Mutational analysis of a nanobody designed against a ThiS family protein from Halobellus limi

The binder, a 125-residue nanobody, covered a surface of the Halobellus limi ThiS family protein made up of beta strands, an adjoining loop and a cluster of basic side chains.

Target sequence: MDVTVYGPLRSATGGKRVSVDFEGGTVRDAVDAVVAAYPRAEGHLFGDDGRLASSVRLAVDGTAAEPDDPCPADASLSIHPAMRGG

Starting binder sequence: QVQLQESGGGLVQPGGSLRLSCAASGFTSSLKTMGWFRQAPGKEREFVAASRLSDGRTNYADSVKGRFTISTDNAKNTVYLQMNSLNSGDTAVYYCAADDDSSINRLYYWLYDYWGQGTQVTVSS

The two are predicted to dock like this:
Amino acid sequence: MDVTVYGPLRSATGGKRVSVDFEGGTVRDAVDAVVAAYPRAEGHLFGDDGRLASSVRLAVDGTAAEPDDPCPADASLSIHPAMRGG
Amino acid sequence: QVQLQESGGGLVQPGGSLRLSCAASGFTSSLKTMGWFRQAPGKEREFVAASRLSDGRTNYADSVKGRFTISTDNAKNTVYLQMNSLNSGDTAVYYCAADDDSSINRLYYWLYDYWGQGTQVTVSS
């Protein structure tokens, strides 16, 4: 699965675009696959309670998506953490 | 790195027109899409228009279709927004955006990497 990451997530992945192994599921399952491949991404995506932060933005094939939405294995995922100023 | 600079904002009466310009400089060879977003006070940046630089294909927000026209001058790495039939709902800071993805169907501000400083457009009677 092709993944595009934004902001500080790029430090965790080493680049804007990465590929991760994913066999399909929900958008949340795809995020979990990204964290499995790039563990340093976890702190940018999840709060201390282990929940995906509500300020995280997700898109599947360019369309905004929610964590429970379907995510095909061959989709393109975009992940943006909440932007803080400056 | 890419720098974007908007110009052409100002005060205009309802029904009036403005033309915005955005010049890209720096490492511009990677850019594939340029476009415009706007932000009214207390709202998120919303999509206005985008153009793919390679072929000039365009996409517009429904709220501006038929009133706004995006165009490009590829020789100068410049994008324009012609705004006609302006109304008070068009009052916002207008931001130029650019990205190295060629899709013009990306309608969310957080999908674009490069941004200008913004130019104010005010429509008042």

Residues were numbered sequentially along each chain, without an antibody numbering scheme. All structures and binding outcomes were computed predictions, not measurements.

The starting binder engaged the target mainly through its third complementarity-determining region (CDR3). Binder W110 rested on target R57, L58, A59 and H80, binder L111 met target Y6, and binder Y108 lay against target T63 and A64. Binder D99, D100 and D113 formed salt bridges within the target's cluster of R10, K16 and R17, while framework residue E44 paired with target R57. Each variant carried one binder mutation made on the current lead, the best design at that point, and replaced it only if predicted to bind better.

1. Following S102P, predicted affinity for the target increased relative to the starting design. Neither serine nor proline made a steady target contact, so contacts did not explain the gain, although proline may have steadied CDR3 by restricting its backbone. This variant became the current lead.

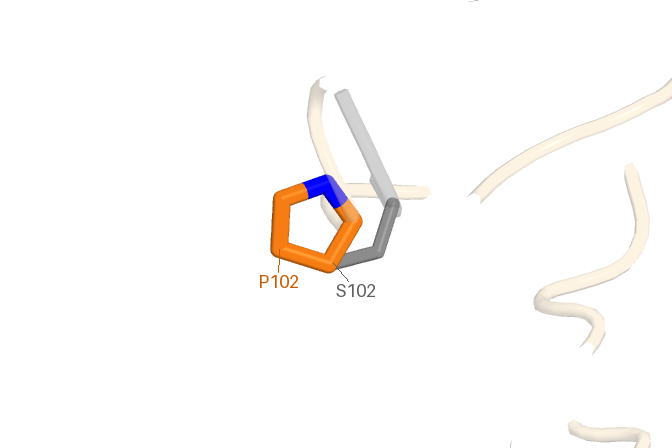
Binder mutation S102P, with the old side chain in gray and the new one in orange; target residues, blue in close-ups, were too distant to be drawn. Each close-up shows one of several predicted models, with close polar atoms joined by dashes; the text counts only contacts that most of the models share.

2. The L111F variant's affinity was estimated to be lower than that of the current lead. Leucine had rested against target Y6 and hydrogen-bonded to it through the backbone, whereas with phenylalanine the binder could not be placed reliably. The larger, rigid ring may have fitted this site poorly.

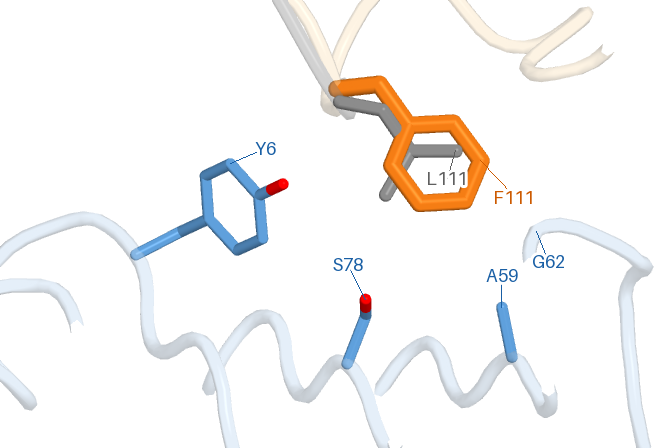
Binder mutation L111F beside target Y6, A59, G62 and S78.

3. For L107N, the predicted direction of binding was downward. Leucine had only grazed target G62, and asparagine made no lasting contact. Binder R106 gained a hydrogen bond to target Y6, but binder Y108 lost its contact with target T63, and binder Y109 its hydrogen bond to target R57. This suggested an indirect effect on how CDR3 was seated.

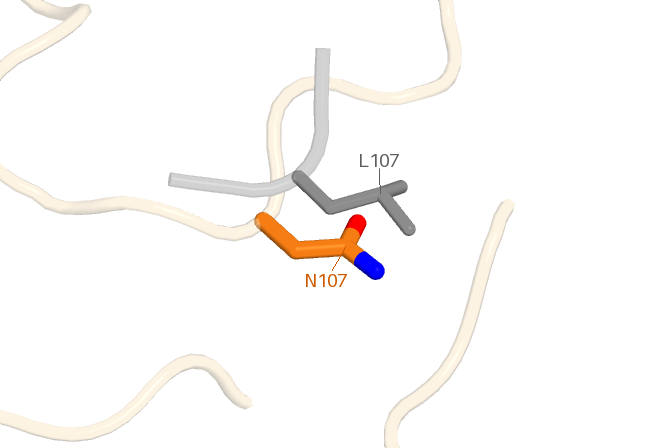
Binder mutation L107N, with no target residue near enough to draw.

4. Mutant Y108W showed diminished binding in the prediction. Tyrosine had touched T63 and A64 in the target loop, while tryptophan reached only A64, and binder W110 added contact with target Y6. The extra bulk seemed ill suited to this loop.

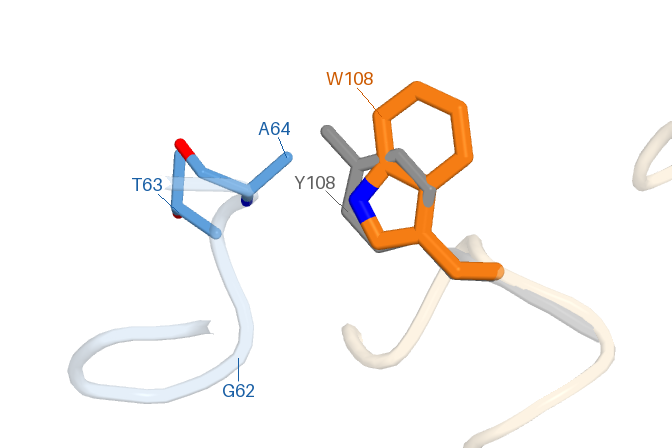
Binder mutation Y108W beside target G62, T63 and A64.

5. After Y108G, computed affinity decreased sharply relative to the current lead. The ring that had covered target T63 and A64 was gone, and no dependable complex emerged. Glycine may have both removed contact surface and made CDR3 too flexible.

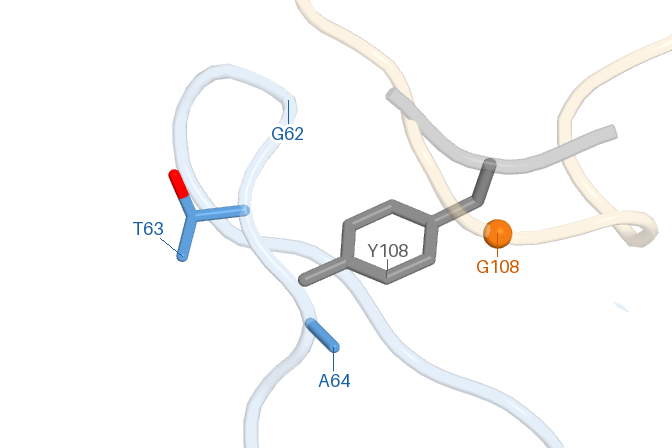
Binder mutation Y108G near target G62, T63 and A64.

6. The W110L variant was estimated to bind far more weakly than the current lead. Tryptophan had spanned target strand residues R57, L58, A59 and H80, and with leucine the binding mode was uncertain. Leucine is also hydrophobic but probably lacked the area to replace the flat indole ring.

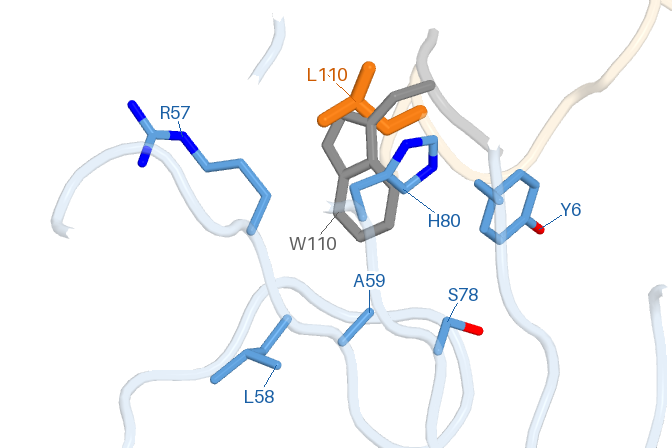
Binder mutation W110L with target Y6, R57, L58, A59, S78 and H80.

7. With W110S, predicted binding moved steeply downward. The model found no convincing arrangement of the two proteins. Small, polar serine presumably left uncovered the strand surface that tryptophan had occupied.

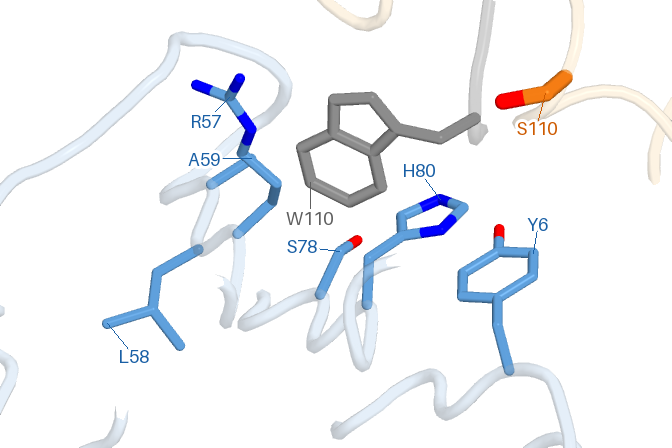
Binder mutation W110S with target Y6, R57, L58, A59, S78 and H80.

8. Mutant Y108P had enhanced predicted binding. Proline gave up the tyrosine's packing against target T63 and A64 and only brushed G62 and A64. However, binder W110 gained contact with target Y6, and binder L111 with target G62. Taken with the tryptophan and glycine results, this suggested that backbone shape mattered more here than side-chain size. Y108P joined S102P in the current lead.

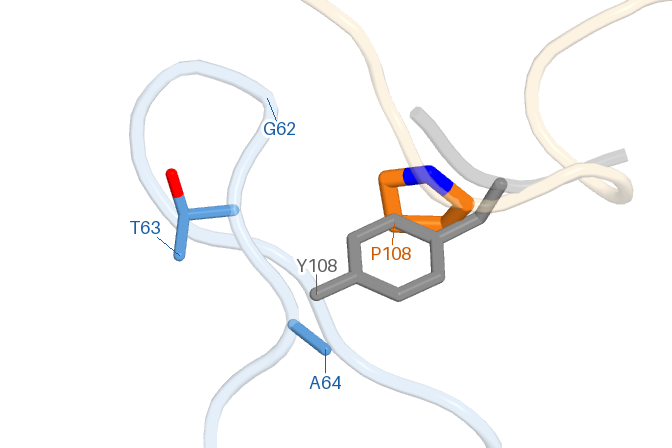
Binder mutation Y108P beside target G62, T63 and A64.

9. Following L111Q, modelled affinity fell far below that of the current lead. Glutamine kept the backbone hydrogen bond and packing with target Y6. It exchanged leucine's nonpolar contacts at target A59 and G62 for contact with target S78 and hydrogen bonds to S78 and the G62 backbone. These bonds apparently did not repay the cost of burying a polar amide.

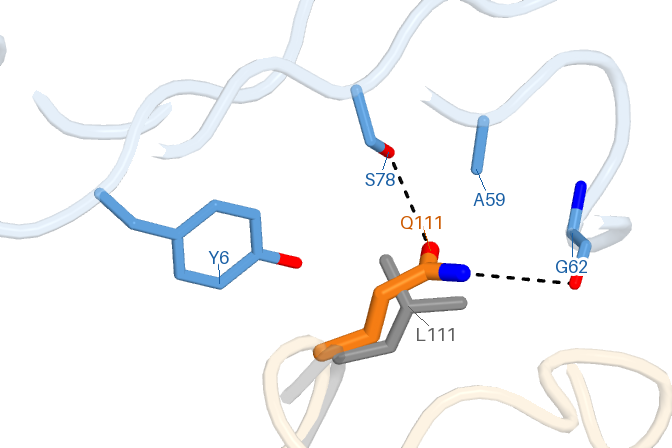
Binder mutation L111Q among target Y6, A59, G62 and S78.

10. The W110F variant's estimated affinity was much lower than the current lead's. Phenylalanine retained contact with target R57, L58, A59 and H80 but no longer reached Y6 or S78, and binder Y109 lost its hydrogen bond to target R57. The site appeared to need the full extent of the indole, beyond aromatic character alone.

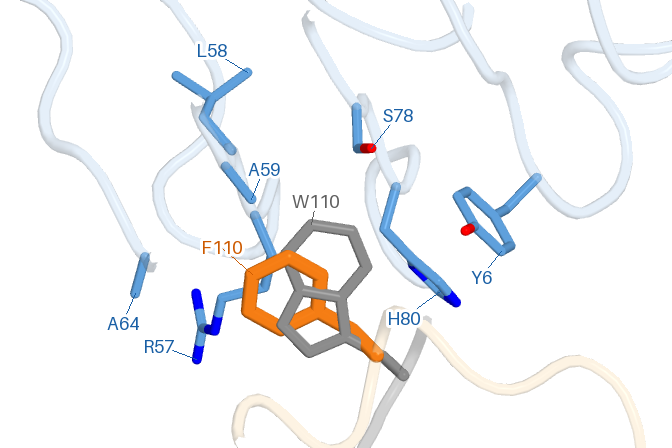
Binder mutation W110F with target Y6, R57, L58, A59, A64, S78 and H80.

11. For D100N, the predicted shift in binding was strongly downward. Aspartate had formed salt bridges with target K16 and R17, and the asparagine variant could not be positioned with confidence. Because the two side chains are nearly the same size, loss of the negative charge was the likely cause.

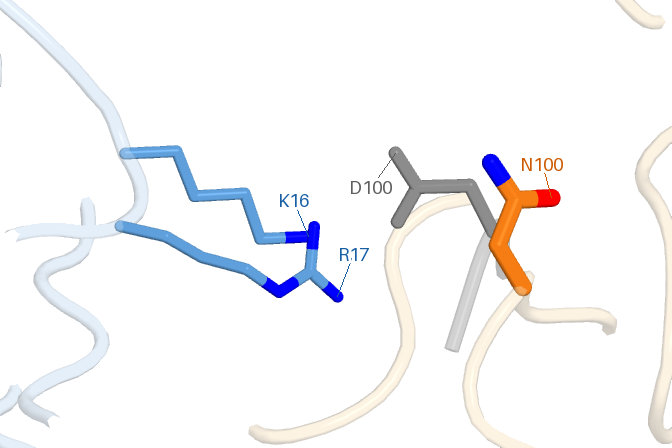
Binder mutation D100N beside target K16 and R17.

12. Mutant L107Y showed greatly enhanced binding in the model. Where leucine had skimmed target G62, tyrosine formed a backbone-to-backbone hydrogen bond with it. Binder R106 also settled against target G62, and binder P108 against target T63. Since the new bond involved the main chain, the ring may have acted by seating this stretch closer to the target loop. L107Y was carried forward in the current lead.

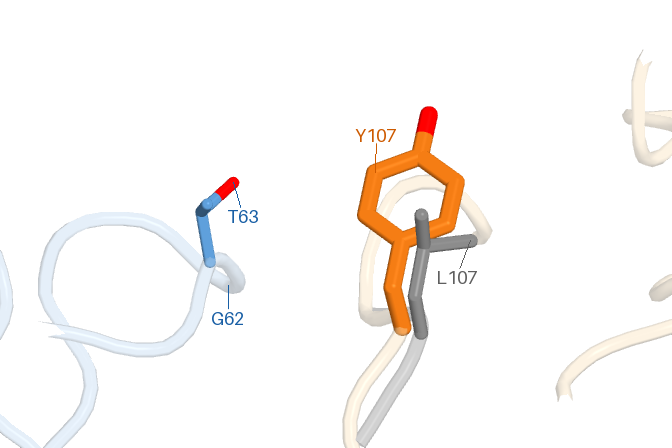
Binder mutation L107Y beside target G62 and T63.

13. After D100M, predicted affinity decreased greatly against the current lead. Methionine made no steady contact in place of the salt bridges to target K16 and R17. Binder D99, D101 and D113 also lost their bridges to target K16, R17 and R10, respectively, suggesting that D100 supported a wider charged network.

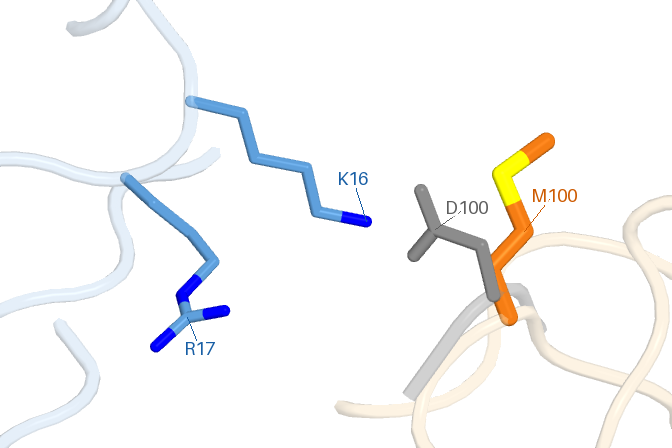
Binder mutation D100M near target K16 and R17.

14. The D113N variant was estimated to have far lower affinity than the current lead. The salt bridges to target R10 and K16 disappeared without replacement, and binder R106 lost contact with target G62. A neutral amide again seemed unable to stand in for a carboxylate.

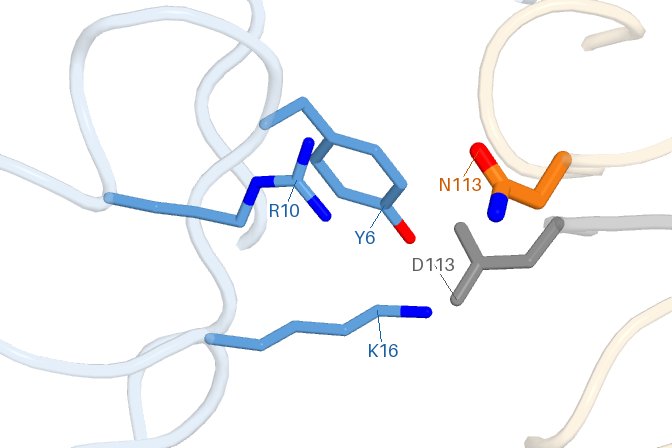
Binder mutation D113N with target Y6, R10 and K16.

15. With D99S, computed binding turned sharply downward. Aspartate had paired with target K16, whereas serine held no stable contact. Binder R106 gained a hydrogen bond to target Y6, which apparently did not offset the lost charge pairing.

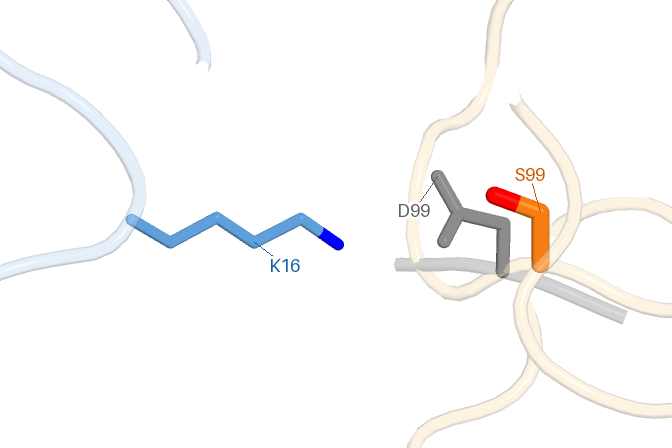
Binder mutation D99S beside target K16.

16. Mutant L111E had severely diminished predicted binding. Glutamate kept the backbone hydrogen bond to target Y6 and contacted and hydrogen-bonded to target S78, but lost leucine's packing with target Y6, A59 and G62. Binder E44, P108 and W110 gained interactions with target R57, G62 and A64, respectively, while binder D101, Y109 and W110 lost those with target R17, R57 and Y6. As with glutamine, a polar group seemed a poor exchange for nonpolar contact.

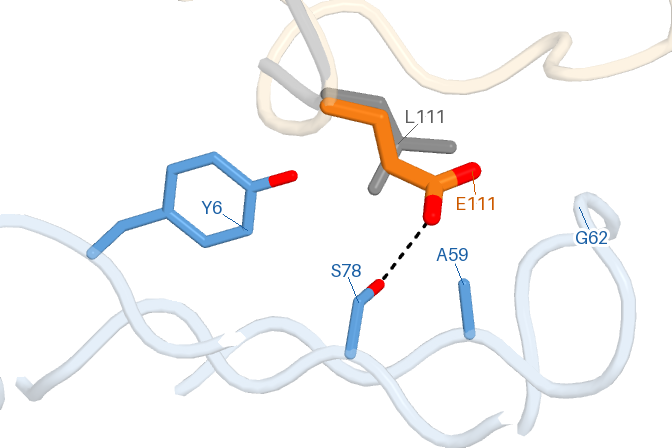
Binder mutation L111E among target Y6, A59, G62 and S78.

17. Following Y107I, modelled affinity dropped far below the current lead's. The backbone hydrogen bond with target G62 gave way to a glancing contact, binder P108 left target T63, and binder D101 lost its salt bridge to target R17. Like leucine and asparagine, isoleucine appeared not to support the backbone arrangement seen with tyrosine.

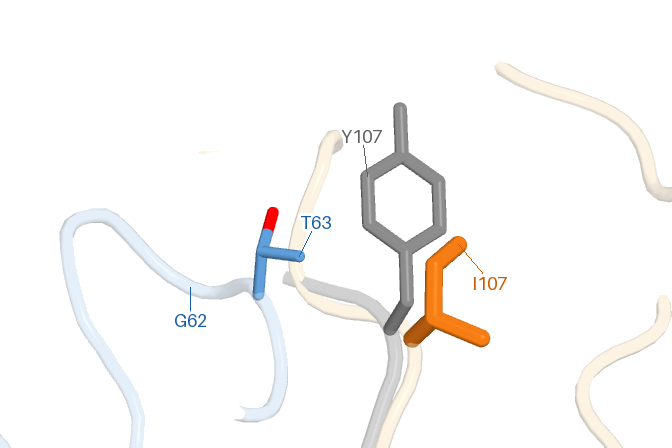
Binder mutation Y107I beside target G62 and T63.

18. The D100I variant's affinity was estimated to be much lower than that of the current lead. Isoleucine could not form aspartate's salt bridges with target K16 and R17, and no reliable complex was obtained. Together with asparagine and methionine, it pointed to a need for negative charge here.

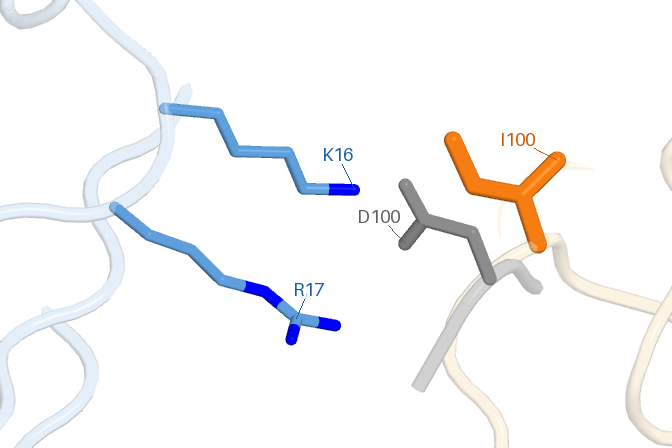
Binder mutation D100I with target K16 and R17.

19. For R106Y, the predicted direction of binding was steeply downward. Both side chains lay against target G62, but with tyrosine, binder Y107 lost its backbone hydrogen bond to that residue and binder P108 lost contact with target T63. The penalty probably came from disturbing these neighbors.

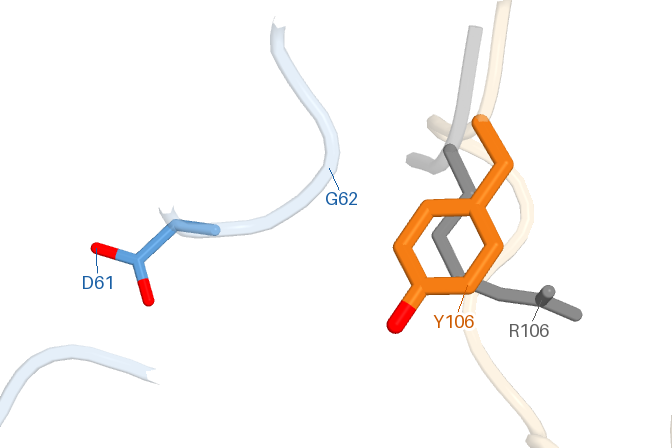
Binder mutation R106Y beside target D61 and G62.

The best design overall was variant 12, which combined S102P, L107Y and Y108P. It was predicted to bind far better than the starting nanobody, and its interface was modelled with confidence.

Final binder sequence: QVQLQESGGGLVQPGGSLRLSCAASGFTSSLKTMGWFRQAPGKEREFVAASRLSDGRTNYADSVKGRFTISTDNAKNTVYLQMNSLNSGDTAVYYCAADDDPSINRYPYWLYDYWGQGTQVTVSS

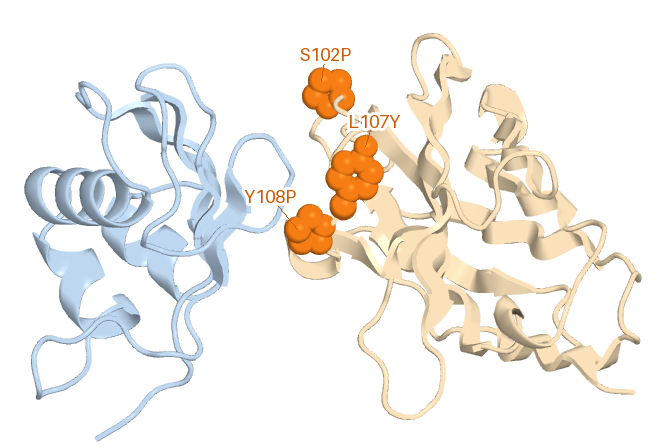
The final complex, with the target in pale blue, the binder in pale orange and the side chains that differ from the start as orange spheres.

On the target's strands, the predictions favored broad nonpolar coverage. Binder position 110 called for tryptophan, spanning target Y6, R57, L58, A59, S78 and H80. Binder position 111 called for leucine, against target Y6, A59 and G62. Opposite target R10, K16 and R17, the predictions favored aspartates at binder positions 99, 100 and 113. Binder D101 and Y109 added polar links to target R17 and R57, respectively, but were not mutated.

Along the target loop from G62 to A64, the preferred binder segment was R106, Y107 and P108, with a backbone hydrogen bond from Y107 to target G62. Proline was also favored at binder position 102, possibly for its effect on CDR3 shape. The predictions argued against neutralizing the tested aspartates, shrinking W110, replacing L111 with a polar or bulkier residue, placing glycine or tryptophan at binder position 108, or disturbing the backbone pairing with target G62.